Student: The target is the bacterial ribonuclease VapC.

Target sequence: MIALDTNILTRFYTDDPADREARKQRRIAESFMAGQQALFLPKTVALELVWVLRAVYDFSREQVISALDHLLGLAQVRVEDREAVEAALFAYRQGIDFADALHLASSANCAEFVTFDDGFAKRAARLALQPTVRAP

Starting binder: MKSRAELIEEAKRLFRERYASGGDPEINRRYYAVLQELGLDAEFYRREVINGFSEAEFDEAFDELLRAA

Backbone model:
């Protein structure tokens, strides 16, 4: 079983037809994704991928959701803390920032999640997310 | 051991269920597992994200695959 760095996944999920090096790297990334080798996805790589796709490649929320739906849907991909990552993606569909959603989903064994972000606390409450999110 | 036509029909059904569920992870995993067995997972991702296919265009894509099967 092998792990793929964020930059491998980025090359797979984006298209830059004018960049010869990006096209070469995409073909390499495709060979790993199409292979029979079991793949490991660290949840920190999933978090970074979302940020890169949004901030560097200007993906919409819908495009990011589609990339993660594909990645999490592949049978050979083992996800670190899959339940938390899938819960984060579900909350992301509902308008929660992915980092916030993943932090919260990774804190399931805690009584509360404390933040200065009132918007996050309100959205989490509206969606009945656990644990309870509050301001200090 | 499902036939290719049966897999395509299952993928089409799961595609609709995926939209109806609002992104249920179990339905999504089943959908991509079927697409992967058909060898279509990467292509359908690219149609959705790179080519901007609508739900109607996916529906027609599934029907076209069924006609070819």
């Amino acid at each position: 079983m092998i792990a793929l760095d964020t930059n491998i996944l980025t090359r797979f999920y984006t298209d830059d037809p004018a960049d010869r090096e990006a096209r070469k790297q995409r073909r390499i990334a495709e060979s790993f994704m199409a292979g029979q080798q079991a793949l490991f996805l660290p949840k920190t790589v999933a978090l970074e991928l979302v940020w890169v796709l949004r901030a560097v490649y200007d993906f919409s929320r819908e495009q990011v959701i589609s990339a993660l739906d594909h990645l999490l849907g592949l049978a050979q991909v083992r996800v670190e803390d899959r339940e938390a990552v899938e819960a984060a993606l579900f909350a992301y569909r509902q308008g929660i920032d992915f980092a916030d959603a993943l932090h919260l989903a990774s804190s399931a064994n805690c009584a509360e999640f404390v933040t200065f972000d009132d918007g996050f606390a309100k959205r989490a409450a509206r969606l009945a997310l656990q644990p309870t999110v509050r301001a200090p | 051991m499902k036939s290719r036509a049966e897999l395509i029909e299952e993928a089409k059904r799961l595609f609709r269920e995926r939209y109806a569920s609002g992104g249920d992870p179990e339905i999504n995993r089943r959908y991509y597992a079927v697409l992967q067995e058909l060898g279509l997972d990467a292509e359908f991702y690219r149609r959705e994200v790179i080519n901007g296919f609508s739900e109607a265009e996916f529906d027609e894509a599934f029907d076209e695959l069924l006609r070819a099967a």

The structures and binding effects discussed here are all computed, and none is measured.

The first candidate is Y32W, in the binder's second helix, where the tyrosine lies against the target's D69, H70 and G73. What happens?

Tutor: Predicted affinity falls. Tryptophan keeps those contacts and adds a hydrogen bond to the D69 backbone, so the contacts don't explain the loss. Its larger ring may fit less comfortably.

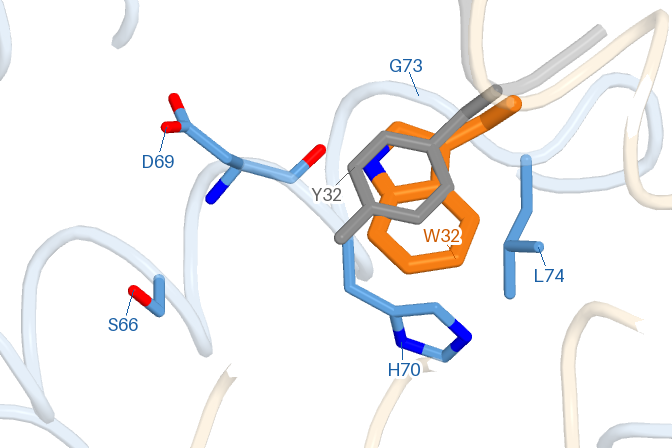
Y32W near target D69, H70 and G73, with the old side chain gray, the new one orange and target residues blue. The close-ups each come from a single predicted structure, whose polar contacts are dashed; the discussion ignores those that don't recur across predictions.

Student: What about F58L, in the fourth helix? That phenylalanine makes no lasting contact with the target.

Tutor: Predicted binding is improved, and this becomes the running best. Leucine doesn't engage the target either, though the binder's R46 now touches target F12. Any benefit is probably indirect, perhaps through how the binder's helices settle together.

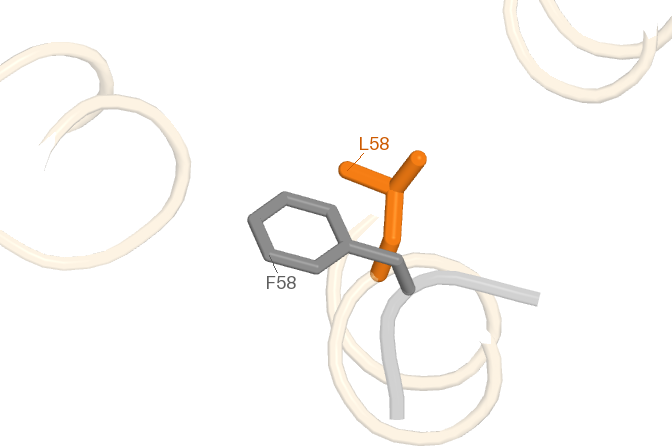
F58L, with no target residue close enough to draw.

Student: With L58 in place, how does Y32W do? The tyrosine still covers target D69, H70 and G73.

Tutor: The modelled interaction gets weaker. Tryptophan again bonds to the D69 backbone, but the binder's A42 and R46 lose touch with target F12, suggesting that the bulkier ring disturbs the fit elsewhere.

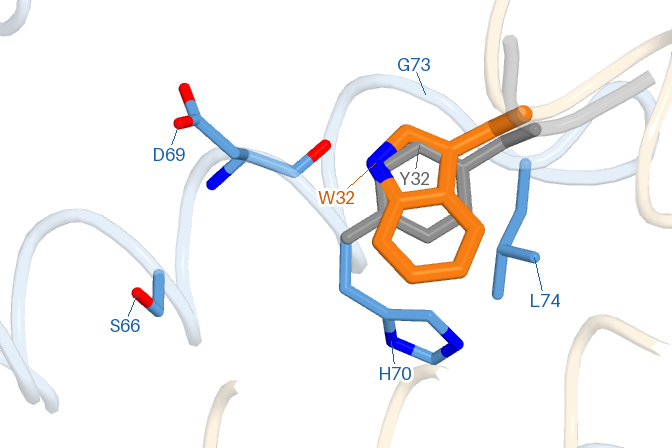
Y32W beside target D69, H70 and G73.

Student: And I50F, in the third helix, where isoleucine rests on target Y13?

Tutor: Predicted affinity increases, so F50 joins L58 in the running best. Phenylalanine meets target T14, D15 and F59 instead, and hydrogen bonds form from binder D41 to target H70 and from binder Y45 to the target's Y13 backbone. The broad ring probably covers this patch better and helps seat the helix.

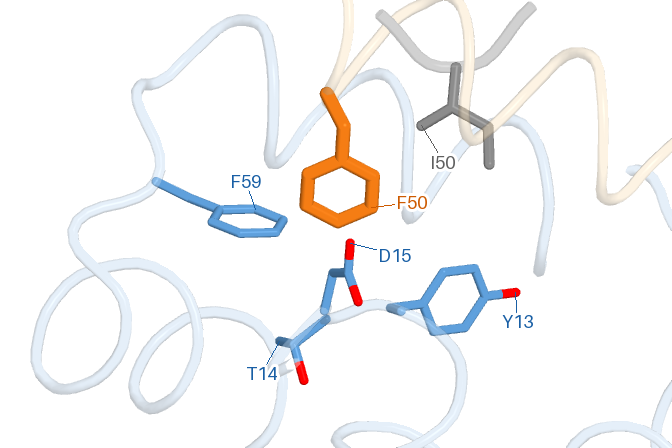
I50F near target Y13, T14, D15 and F59, with the old binder laid onto the new pose.

Student: Suppose Y32W goes into that design, again replacing the tyrosine over target D69, H70 and G73.

Tutor: Predicted affinity falls sharply. Tryptophan makes the same contacts as in the earlier candidates, but binder D41 loses its hold on target H70. The larger ring may unsettle its neighbours around that histidine.

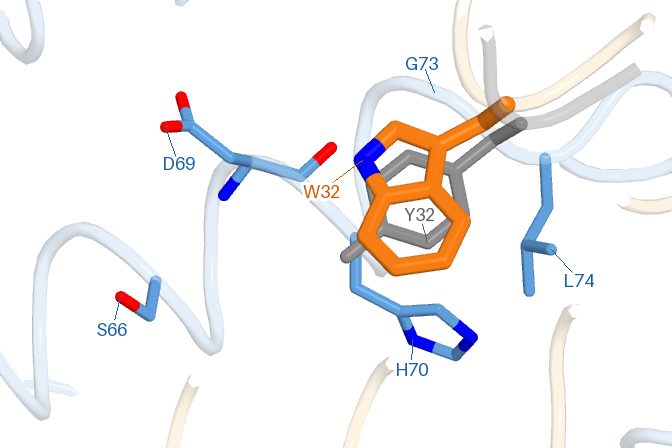
Y32W with target S66, D69, H70, G73 and L74.

Student: In the first helix, R18 forms a salt bridge with target D69. What does R18K do?

Tutor: The modelled interaction gets stronger, and K18 is carried forward. Lysine keeps the salt bridge and also nestles against D69, although it sits near the target's positive R93. Its slimmer end may suit the space beside the aspartate.

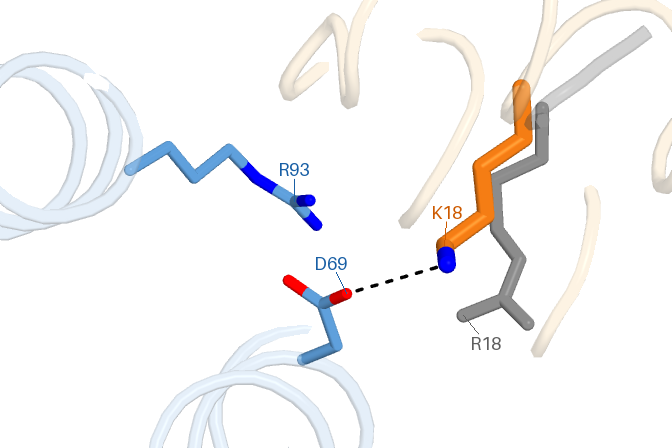
R18K with target D69 and R93.

Student: E9R reverses a charge in the same helix, at a glutamate that doesn't engage the target. Does that matter?

Tutor: Predicted binding is essentially unchanged, so the running best keeps E9. Arginine finds no partner either, and the charge here seems too remote to count.

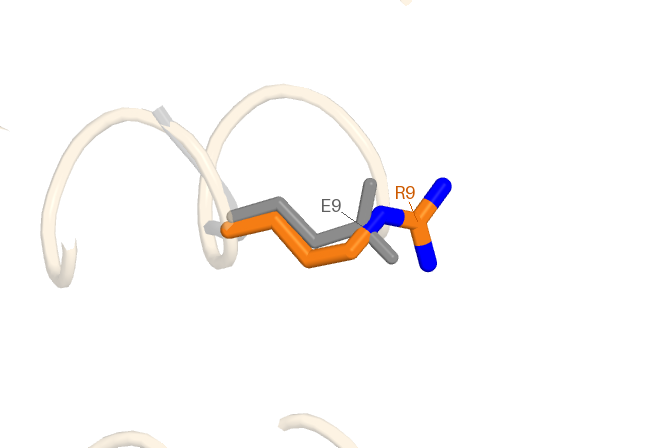
E9R, with no target residue near enough to show.

Student: Now that K18 is present, what comes of Y32W, at the tyrosine touching target D69, H70 and G73?

Tutor: Predicted affinity decreases. Tryptophan retains those partners and bonds to the D69 backbone, with no contacts changing elsewhere. The cause stays unclear, but an extra hydrogen bond evidently guarantees nothing.

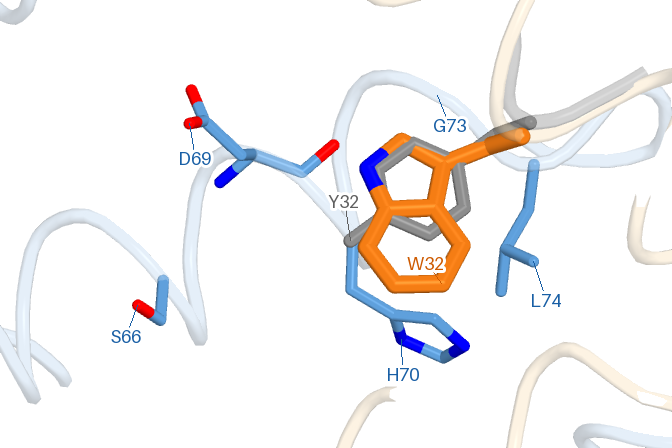
Y32W against target D69, H70 and G73.

Student: What about R30A? This second-helix arginine has no regular partner on the target.

Tutor: Predicted affinity stays about level, and R30 remains. Alanine makes no contact either, so the long, charged side chain apparently adds little to the interface.

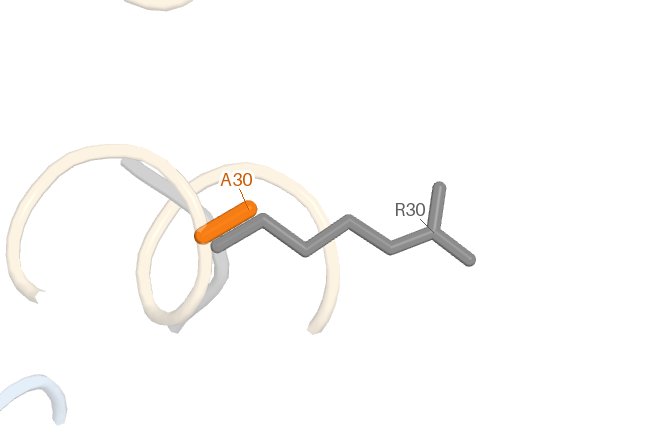
R30A, with no target residue within drawing range.

Student: Y32L puts a smaller side chain where tyrosine spans target D69, H70 and G73. How does it fare?

Tutor: Predicted binding is greatly reduced. Leucine touches H70 and G73 but no longer reaches D69. Taken with tryptophan, this suggests that the site prefers a flat ring of tyrosine's size.

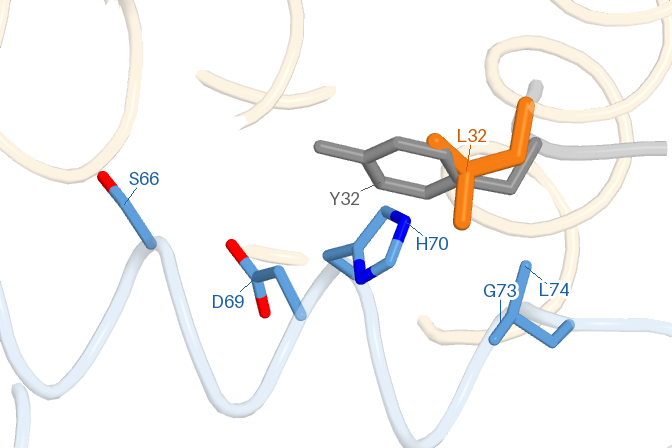
Y32L near target D69, H70 and G73.

Student: In the third helix, E48 touches target S66 and hydrogen-bonds to it. What happens with E48L?

Tutor: The modelled interaction gets weaker. Leucine only grazes S66, and binder D41 also lets go of target H70. A hydrocarbon side chain cannot accept a hydrogen bond from serine, which likely accounts for part of the loss.

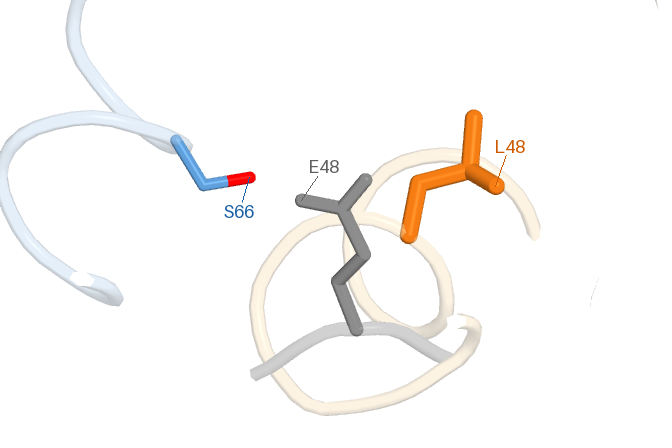
E48L beside target S66.

Student: Binder R46 pairs with target D15 but lies near the target's positive R26. What about R46E?

Tutor: There is no clear change in predicted affinity, and R46 stays. Glutamate forms a salt bridge with R26 but lies near the target's negative E30. On this mixed surface, either charge gets both attraction and repulsion, which probably makes the trade even.

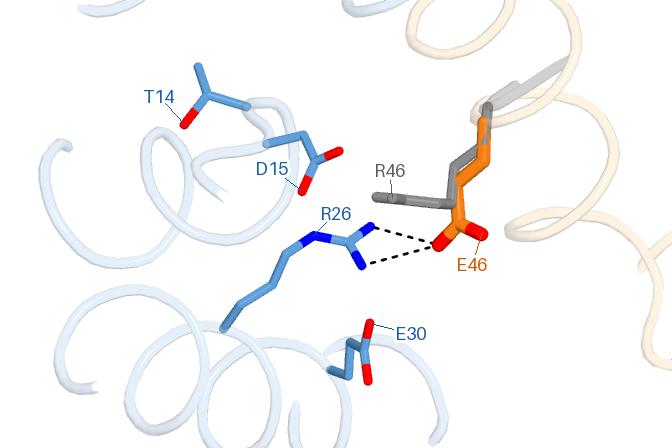
R46E among target T14, D15, R26 and E30.

Student: N28, in the second helix, sits against target D69 and hydrogen-bonds to its backbone. How does N28Y do?

Tutor: Predicted affinity drops steeply. The binder has no reliable modelled placement, so its new contacts can't be read. Plausibly the ring is too large to take over asparagine's close approach to the backbone.

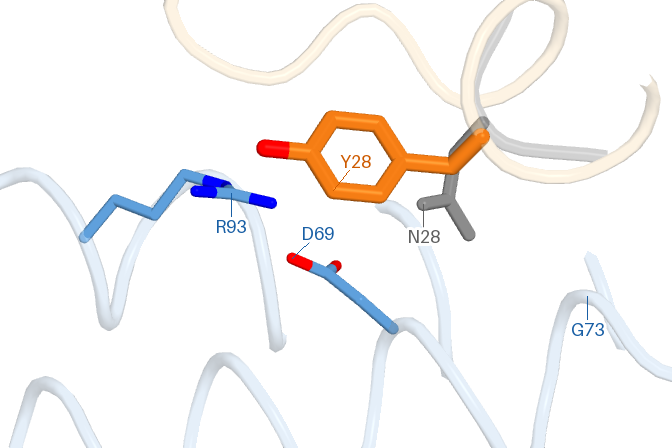
N28Y with target D69, G73 and R93.

Student: And N28R, replacing that same asparagine on the target's D69 backbone?

Tutor: The modelled interaction gets much weaker. Arginine forms salt bridges with target D69 and E86 and touches L72 and G73, but it lacks the backbone bond and approaches the target's positive R82. Binder R29 also loses its bridge to E86. The new charge pairs apparently cannot make up for asparagine's fit.

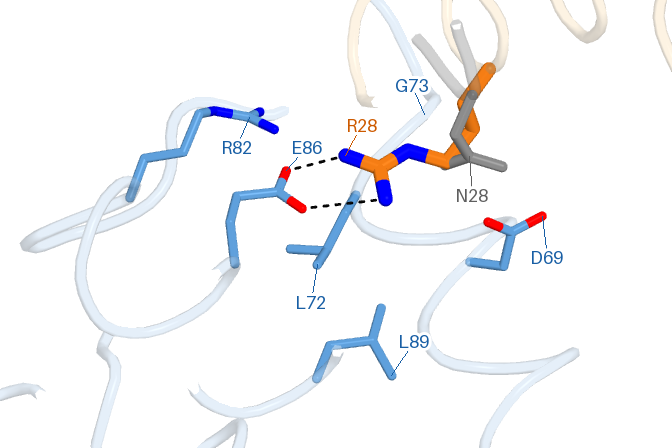
N28R among target D69, L72, G73, R82 and E86.

Student: In the third helix, Y45 contacts target Y13, S66, A67 and H70 and hydrogen-bonds to the Y13 backbone. What does Y45K do?

Tutor: It brings a large decrease in predicted affinity. Lysine bonds to the target's F12 backbone instead and touches F12, Y13 and H70, but leaves S66 and A67. Binder D41 and E48 lose their hydrogen bonds too. A flexible chain seems a poor substitute for a ring holding a polar tip in place.

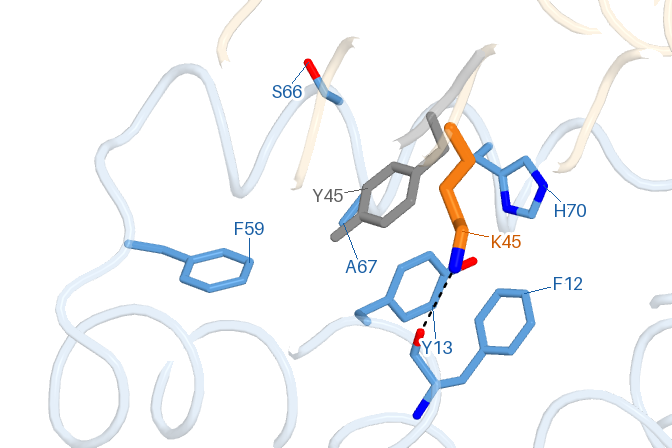
Y45K near target F12, Y13, S66, A67 and H70.

Student: N28S swaps the asparagine bonded to the target's D69 backbone for a smaller polar residue. What follows?

Tutor: Predicted binding is strongly reduced. Serine still touches D69 but misses the backbone bond, and binder K18 loses its salt bridge to D69. Since both larger and smaller replacements fare badly, asparagine's particular reach and amide group probably matter.

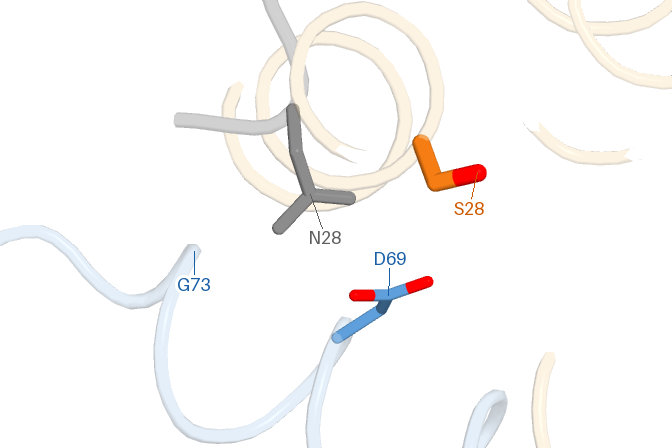
N28S beside target D69 and G73.

Student: What about K18W? The lysine lies against target D69, forming a salt bridge, with R93 nearby.

Tutor: Predicted affinity falls a long way. Tryptophan leans on R93 and leaves D69, while binder D41 and Y45 lose their hydrogen bonds. Arginine and lysine can both pair with the aspartate, so the missing positive charge is a likely cause.

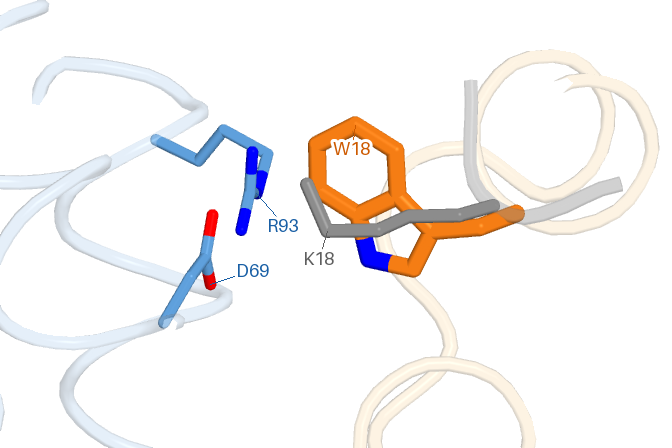
K18W with target D69 and R93.

Student: Y45F removes the hydroxyl from the tyrosine that bonds to the target's Y13 backbone and touches Y13, S66, A67 and H70. What is the effect?

Tutor: The modelled interaction becomes far weaker. Phenylalanine keeps the ring contacts, and only the hydrogen bond disappears. That points to the hydroxyl as important, while the lysine result suggests the ring is needed too.

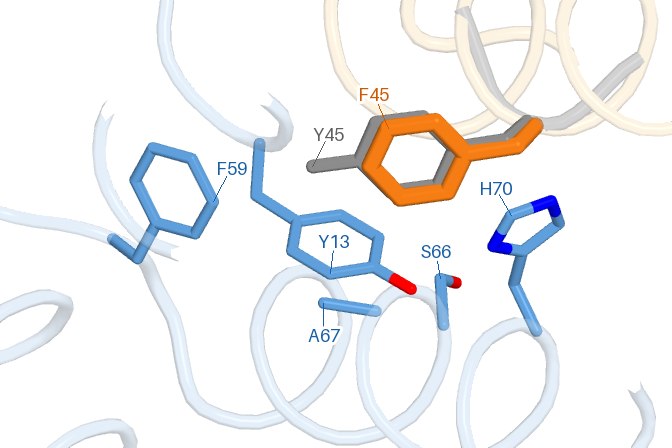
Y45F among target Y13, F59, S66, A67 and H70.

Student: Which design comes out best overall?

Tutor: The one combining F58L, I50F and R18K. Its predicted binding is greatly improved over the start, and its interface is modelled with confidence.

Final binder: MKSRAELIEEAKRLFREKYASGGDPEINRRYYAVLQELGLDAEFYRREVFNGFSEAELDEAFDELLRAA

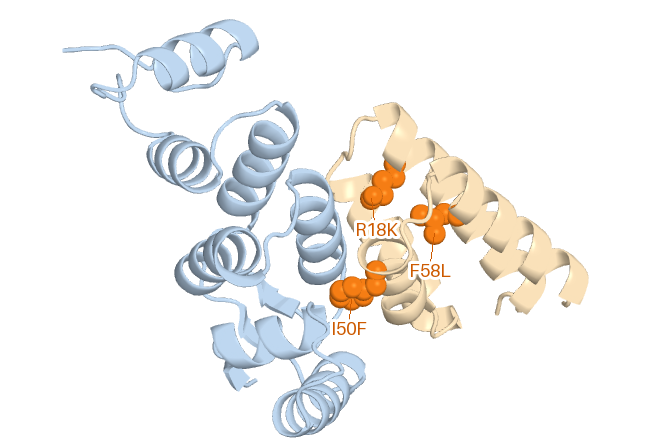
The final complex, with the target pale blue, the binder pale orange and the side chains that differ from the start as orange spheres.

Student: So what does this target want from a binder?

Tutor: The predictions favor a close fit around the target helix bearing S66, D69, H70 and G73. On the binder, that means a positive residue at 18, preferably lysine, to pair with D69, asparagine at 28 to bond to its backbone, and tyrosine at 32 to lie across D69, H70 and G73.

Along the binder's third helix, they favor tyrosine at 45 for both ring and hydroxyl, a hydrogen-bonding residue such as glutamate at 48, and phenylalanine at 50 against target T14, D15 and F59. Leucine at 58 seems to help indirectly. Binder Q36 and D41 also make hydrogen bonds, though neither is tested by replacement.

Binder positions 9, 30 and 46 tolerate the changes tried. The predictions argue against resizing the side chain at 28 or 32, removing the charge at 18, or giving up the polar group at 45 or 48, even when a replacement offers new contacts.